Interviewer: How does an antibody cover a site where positively charged side chains lie beside a greasy patch? The target is a peptidoglycan binding-like domain-containing protein from Calditerricola satsumensis.

Target: MVIDGPLFGYAGVEYRKLVRGDRGSLVVLVQNRLRAAGYYKGSCHGVFDGATEYAVKRFQRAWGLPVTGLIGWQDYVALGLIE

Starting antibody Fv: VH: QVQLQESGPGLVKPSETLSLTCTVSGGSISSRPSILGWIRQPPGKGLEWIGSIARSGITYYNPSLKSRVTISVDTSKNQFSLKMNSMTAADTAVYYCARRVLEFDDDDDPDDDEIKVYWGQGTLVTVSS VL: QSALTQPPSVSGAPGQRVAISCTGSSANIGGGFYVHWYQQLPRTAPKLLIYGNSNRPSGVPDRFSGSQSGTSASLVITGLQPEDEADYFCQSLNNIGGAQVFGTGTKVTVL

Designer: It has to satisfy polar groups while burying nonpolar ones. Every structure and binding effect here is computed, not measured. Antibody residues are marked heavy or light and numbered sequentially along each chain; unmarked residues are the target's.

Interviewer: The starting design is our reference until something beats it. What is the expected outcome of heavy D108N?

Designer: Probably much weaker binding. This CDR-H3 aspartate hydrogen-bonds to R58 through its backbone. Asparagine keeps that backbone, yet the variant cannot be placed reliably, so the negative charge may matter for attraction or loop shape.

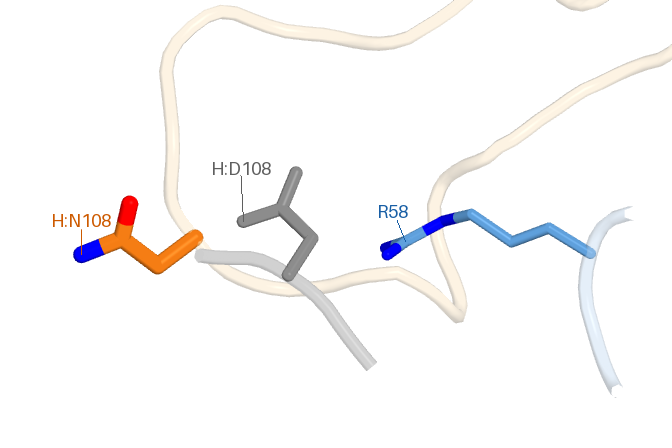
Heavy D108N overlaid on the reference pose near R58, with the old side chain gray, the new one orange and target residues blue. Throughout, dashed lines are the polar contacts of just the one model drawn; some don't hold up in repeat predictions, and the text doesn't count them.

Interviewer: Does heavy Y60W + light F33S push affinity up or down?

Designer: Far down, by prediction. Heavy Y60, in CDR-H2, rests against W63 and A78 and hydrogen-bonds to the A78 backbone. Light F33, in CDR-L1, meets L65 and Q74. Enlarging one ring and removing the other leaves no dependable complex, and either could be responsible.

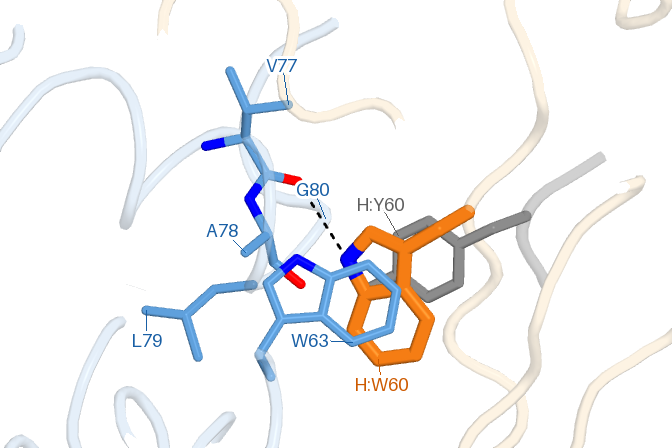
Heavy Y60W beside W63, V77 and A78.

Interviewer: Is heavy D111W + heavy D113E likely to gain or lose affinity?

Designer: Likely to lose a great deal. In CDR-H3, the heavy D111 backbone hydrogen-bonds to R61, and heavy D113 forms a salt bridge with R58. Added bulk, lost charge or a longer acid could disturb this, but the variant's placement is too uncertain to say.

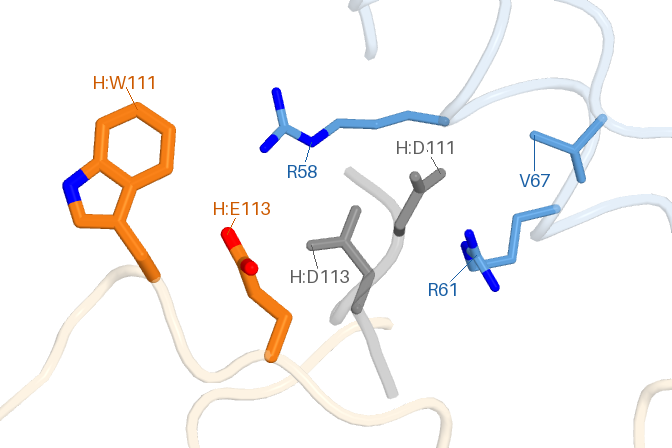
Heavy D111W + heavy D113E overlaid on the reference pose near R58, R61 and V67.

Interviewer: How would you categorise heavy P33L + heavy Y60Q?

Designer: Predicted to be strongly affinity-reducing. Heavy P33, in CDR-H1, fits against G38 and Y39. The pair removes both that compact proline and the aromatic ring beside W63. No clear binding mode emerges, and the two effects cannot be separated.

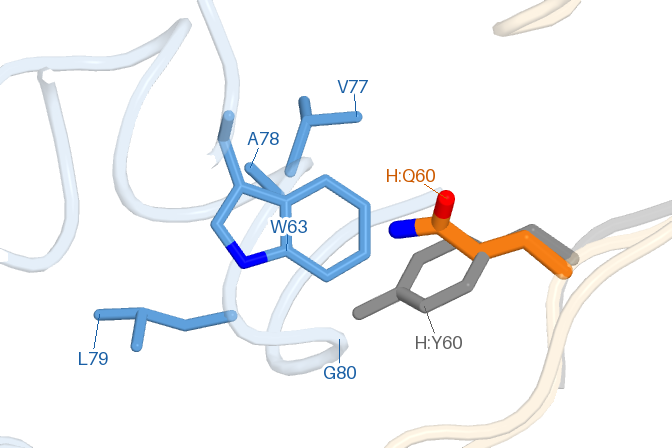
Heavy Y60Q overlaid on the reference pose near W63 and A78.

Interviewer: Is heavy D106S + heavy D111A favourable or unfavourable?

Designer: Very unfavourable, as modelled. Serine cannot replace the salt bridge from heavy D106 to K41, and alanine removes another acid near R61. The new contacts are unresolved, but CDR-H3 plausibly becomes a poorer match for this basic surface.

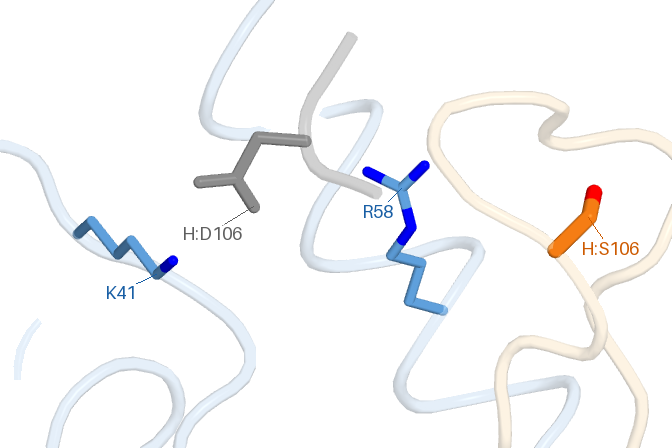
Heavy D106S overlaid on the reference pose near K41 and R58.

Interviewer: Before I order heavy P110V + light G97V, does it hurt binding?

Designer: Yes, predicted binding suffers badly. Heavy P110 lies against Y54, K57 and R58 on a target helix, while light G97, in CDR-L3, only grazes V77. Proline restricts a backbone and glycine frees it, so either valine might reshape its loop, though there is no trustworthy structure to check.

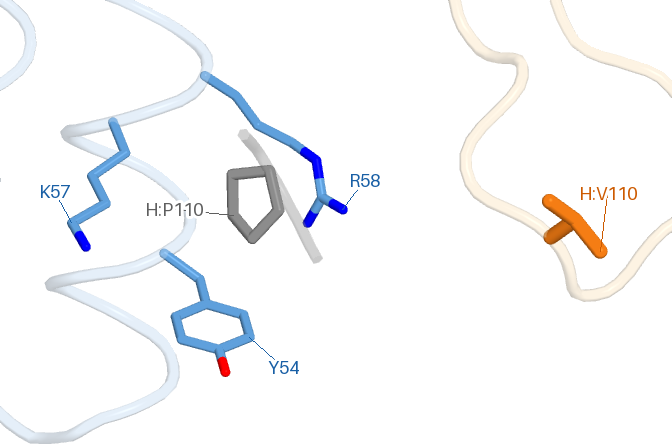
Heavy P110V overlaid on the reference pose near Y54, K57 and R58.

Interviewer: What do you expect from light Y34A?

Designer: Probably improved binding. This CDR-L1 tyrosine touches G64 and V67 and shares a backbone-to-backbone hydrogen bond with G64. Alanine gives up V67 but keeps both G64 interactions. The ring seems dispensable, although the contacts don't explain the gain. This becomes the reference.

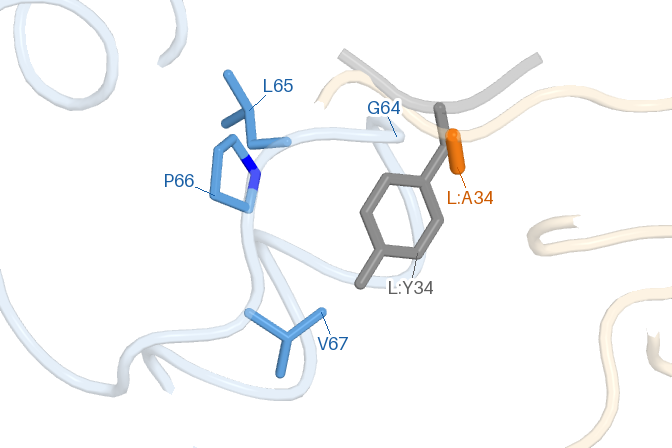
Light Y34A beside G64, L65, P66 and V67.

Interviewer: Which way does heavy D105G + light L93Y move affinity?

Designer: Sharply down, in the prediction. The heavy D105 backbone hydrogen-bonds to R58, and light L93, in CDR-L3, contacts L65. Glycine may loosen CDR-H3 as it removes a charge, or tyrosine may crowd L65. The variant has no convincing fit to distinguish these.

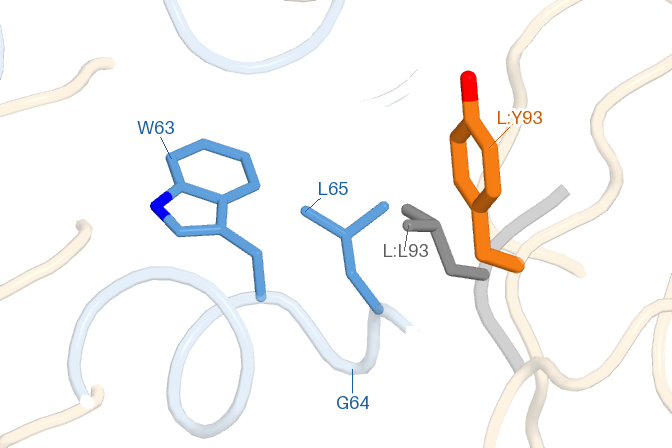
Light L93Y overlaid on the reference pose near W63, G64 and L65.

Interviewer: Should heavy Y60H gain or lose affinity?

Designer: It is likely to gain. Histidine keeps the W63 and A78 contacts and the bond to the A78 backbone, and also reaches V77. Nearby, heavy R55 gains a hydrogen bond to the A36 backbone, while heavy A54 leaves W63. A smaller ring that still hydrogen-bonds appears to suit this spot, and it joins the reference.

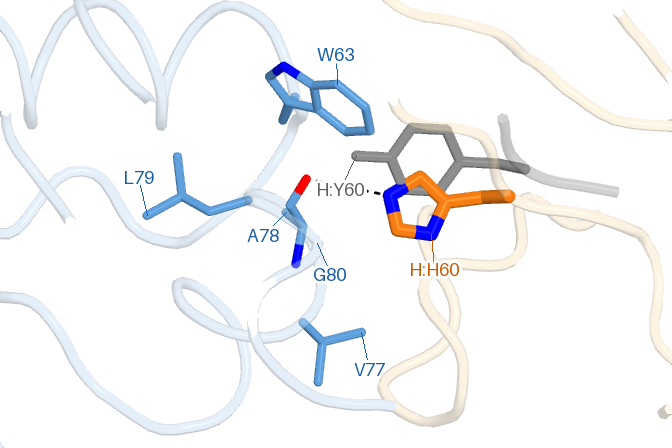
Heavy Y60H beside W63, V77 and A78.

Interviewer: Is heavy P110D affinity-enhancing, reducing or neutral?

Designer: About neutral, as computed. Proline's contacts along the helix give way to hydrogen bonds to Y54 from the backbones of heavy D110 and heavy D109. Heavy D113 swaps its backbone bond to R61 for a salt bridge, and heavy D106 loses packing against K41. These changes seem to cancel, and the reference keeps proline.

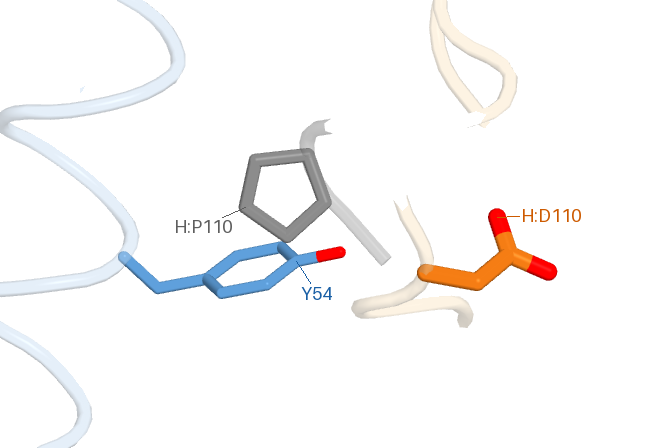
Heavy P110D near Y54, with the reference binder overlaid on the new pose.

Interviewer: State whether light G31A + light G98L is favourable or unfavourable.

Designer: Favourable, by prediction. Light position 31 only brushes P66, before and after. Light G98 scarcely reaches V77, whereas leucine settles among W63, L65, Q74, V77 and A78. Covering this largely hydrophobic patch from CDR-L3 is a plausible explanation, but the trial isolates neither mutation. Both enter the reference.

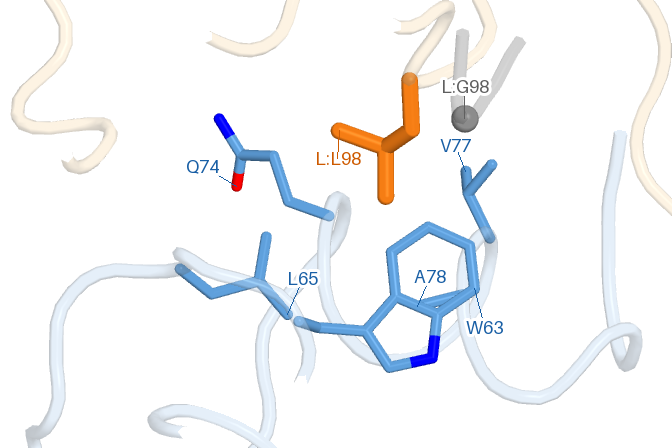
Light G98L among W63, L65, Q74, V77 and A78.

Interviewer: What is the expected outcome of heavy D108Y + heavy I115W?

Designer: Probably greatly diminished binding. In the reference, heavy D108 bonds to R58 and heavy I115, also in CDR-H3, skims R61 and A62. In the variant the antibody shifts, putting the tyrosine against T68 and the tryptophan against P6. Heavy R55 loses A36 and A37, and heavy D111 loses its bond to R61. Given heavy D108N, I suspect the missing aspartate.

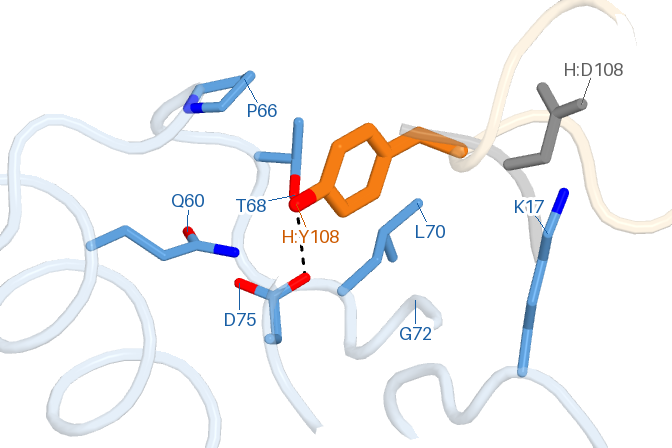
Heavy D108Y near Q60, P66 and T68, with the reference binder overlaid on the new pose.

Interviewer: Does heavy A54D + heavy I115W send affinity up or down?

Designer: Up, as modelled. The tryptophan now leans on A62 and hydrogen-bonds to the R61 backbone, which isoleucine's side chain cannot do. Heavy position 54, in CDR-H2, goes from no steady contact to a faint one with A37, and heavy R55 adds a bond to the R35 backbone. The reference takes both mutations. Their shares are unknown, but tryptophan evidently can fit with heavy D108 retained.

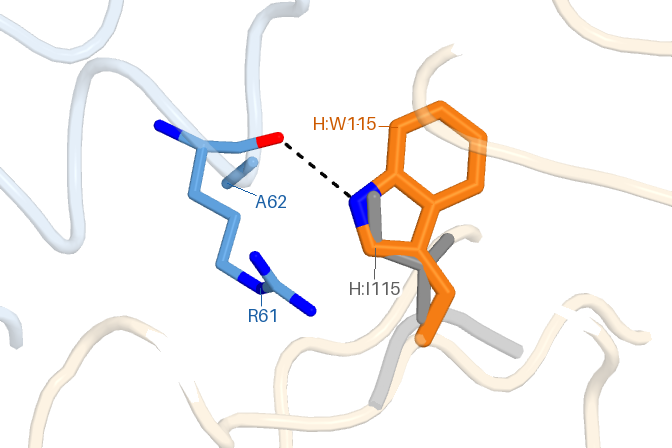
Heavy I115W beside R61 and A62.

Interviewer: Is light F33Y likely to gain or lose affinity?

Designer: Likely neither. The ring still meets L65 and P66 but loses Q74, and the added hydroxyl shows no new bond. Either aromatic seems adequate, so the reference keeps phenylalanine.

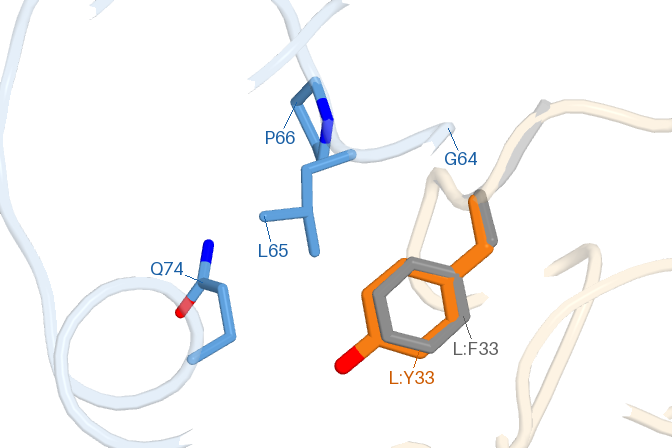
Light F33Y beside L65, P66 and Q74.

Interviewer: Categorise heavy F104I.

Designer: Predicted to be roughly affinity-neutral. Phenylalanine lies against R58, which isoleucine hardly reaches. Heavy L102 and heavy D106 also lose packing against R61 and K41 respectively, and heavy D105 loses its bond to R58. The contacts don't explain why this costs so little. The reference stands.

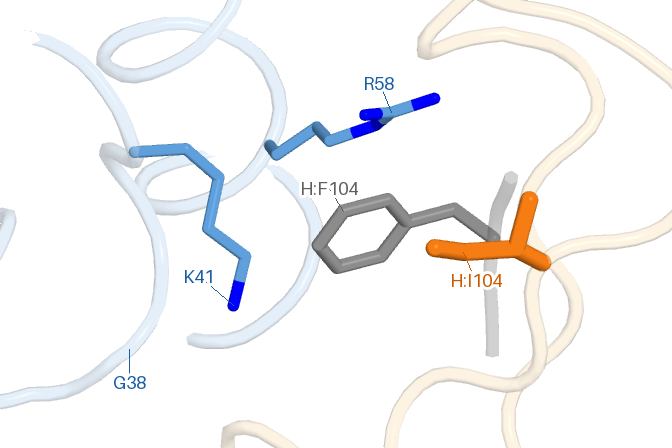
Heavy F104I beside G38, K41 and R58.

Interviewer: Before heavy P33W goes on the order sheet, does it hurt binding?

Designer: Yes, a large loss is expected. Proline sits close against G38 and Y39, and with tryptophan no reliable arrangement appears. Along with the earlier pair containing leucine here, that suggests limited room or a need for proline's rigidity.

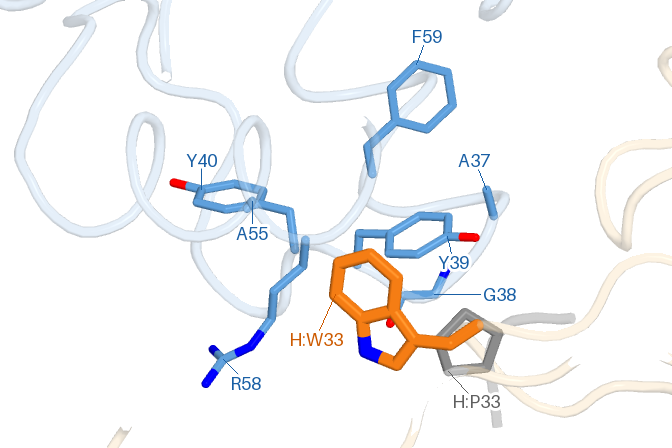
Heavy P33W overlaid on the reference pose near A37, G38 and Y39.

Interviewer: Which design is best overall?

Designer: The one carrying heavy A54D + Y60H + I115W and light G31A + Y34A + G98L. It is predicted to bind far better than the start, with a confidently modelled interface.

Its sequence: VH: QVQLQESGPGLVKPSETLSLTCTVSGGSISSRPSILGWIRQPPGKGLEWIGSIDRSGITHYNPSLKSRVTISVDTSKNQFSLKMNSMTAADTAVYYCARRVLEFDDDDDPDDDEWKVYWGQGTLVTVSS VL: QSALTQPPSVSGAPGQRVAISCTGSSANIGAGFAVHWYQQLPRTAPKLLIYGNSNRPSGVPDRFSGSQSGTSASLVITGLQPEDEADYFCQSLNNIGLAQVFGTGTKVTVL

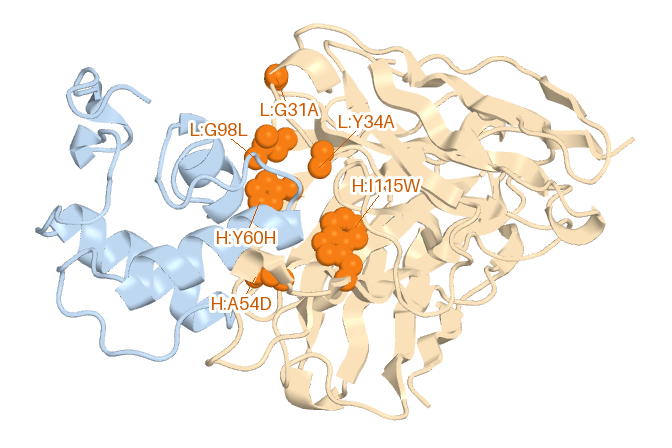
The whole final complex, with the target pale blue, the binder pale orange and side chains that differ from the start as orange spheres.

Interviewer: What does this target want from a binder?

Designer: The predictions favour an acidic CDR-H3 facing K41, R58 and R61. Heavy D106 and D113 supply salt bridges, heavy D105, D108 and D111 bond through their backbones, and heavy L102 adds nonpolar contact. Around W63 and L65 they favour hydrophobic cover from heavy I35, light L93 and light L98, with an aromatic at light 33 and a small residue at light 34.

They also favour side chains that hydrogen-bond to the target's backbone: heavy R55 to R35 and A36, heavy W115 to R61, and heavy H60, in the final model, to V77. Heavy 104 and 110 tolerate some change. The predictions argue against bulk at heavy P33 and against stripping acids from CDR-H3, most clearly heavy D108, where even asparagine is costly.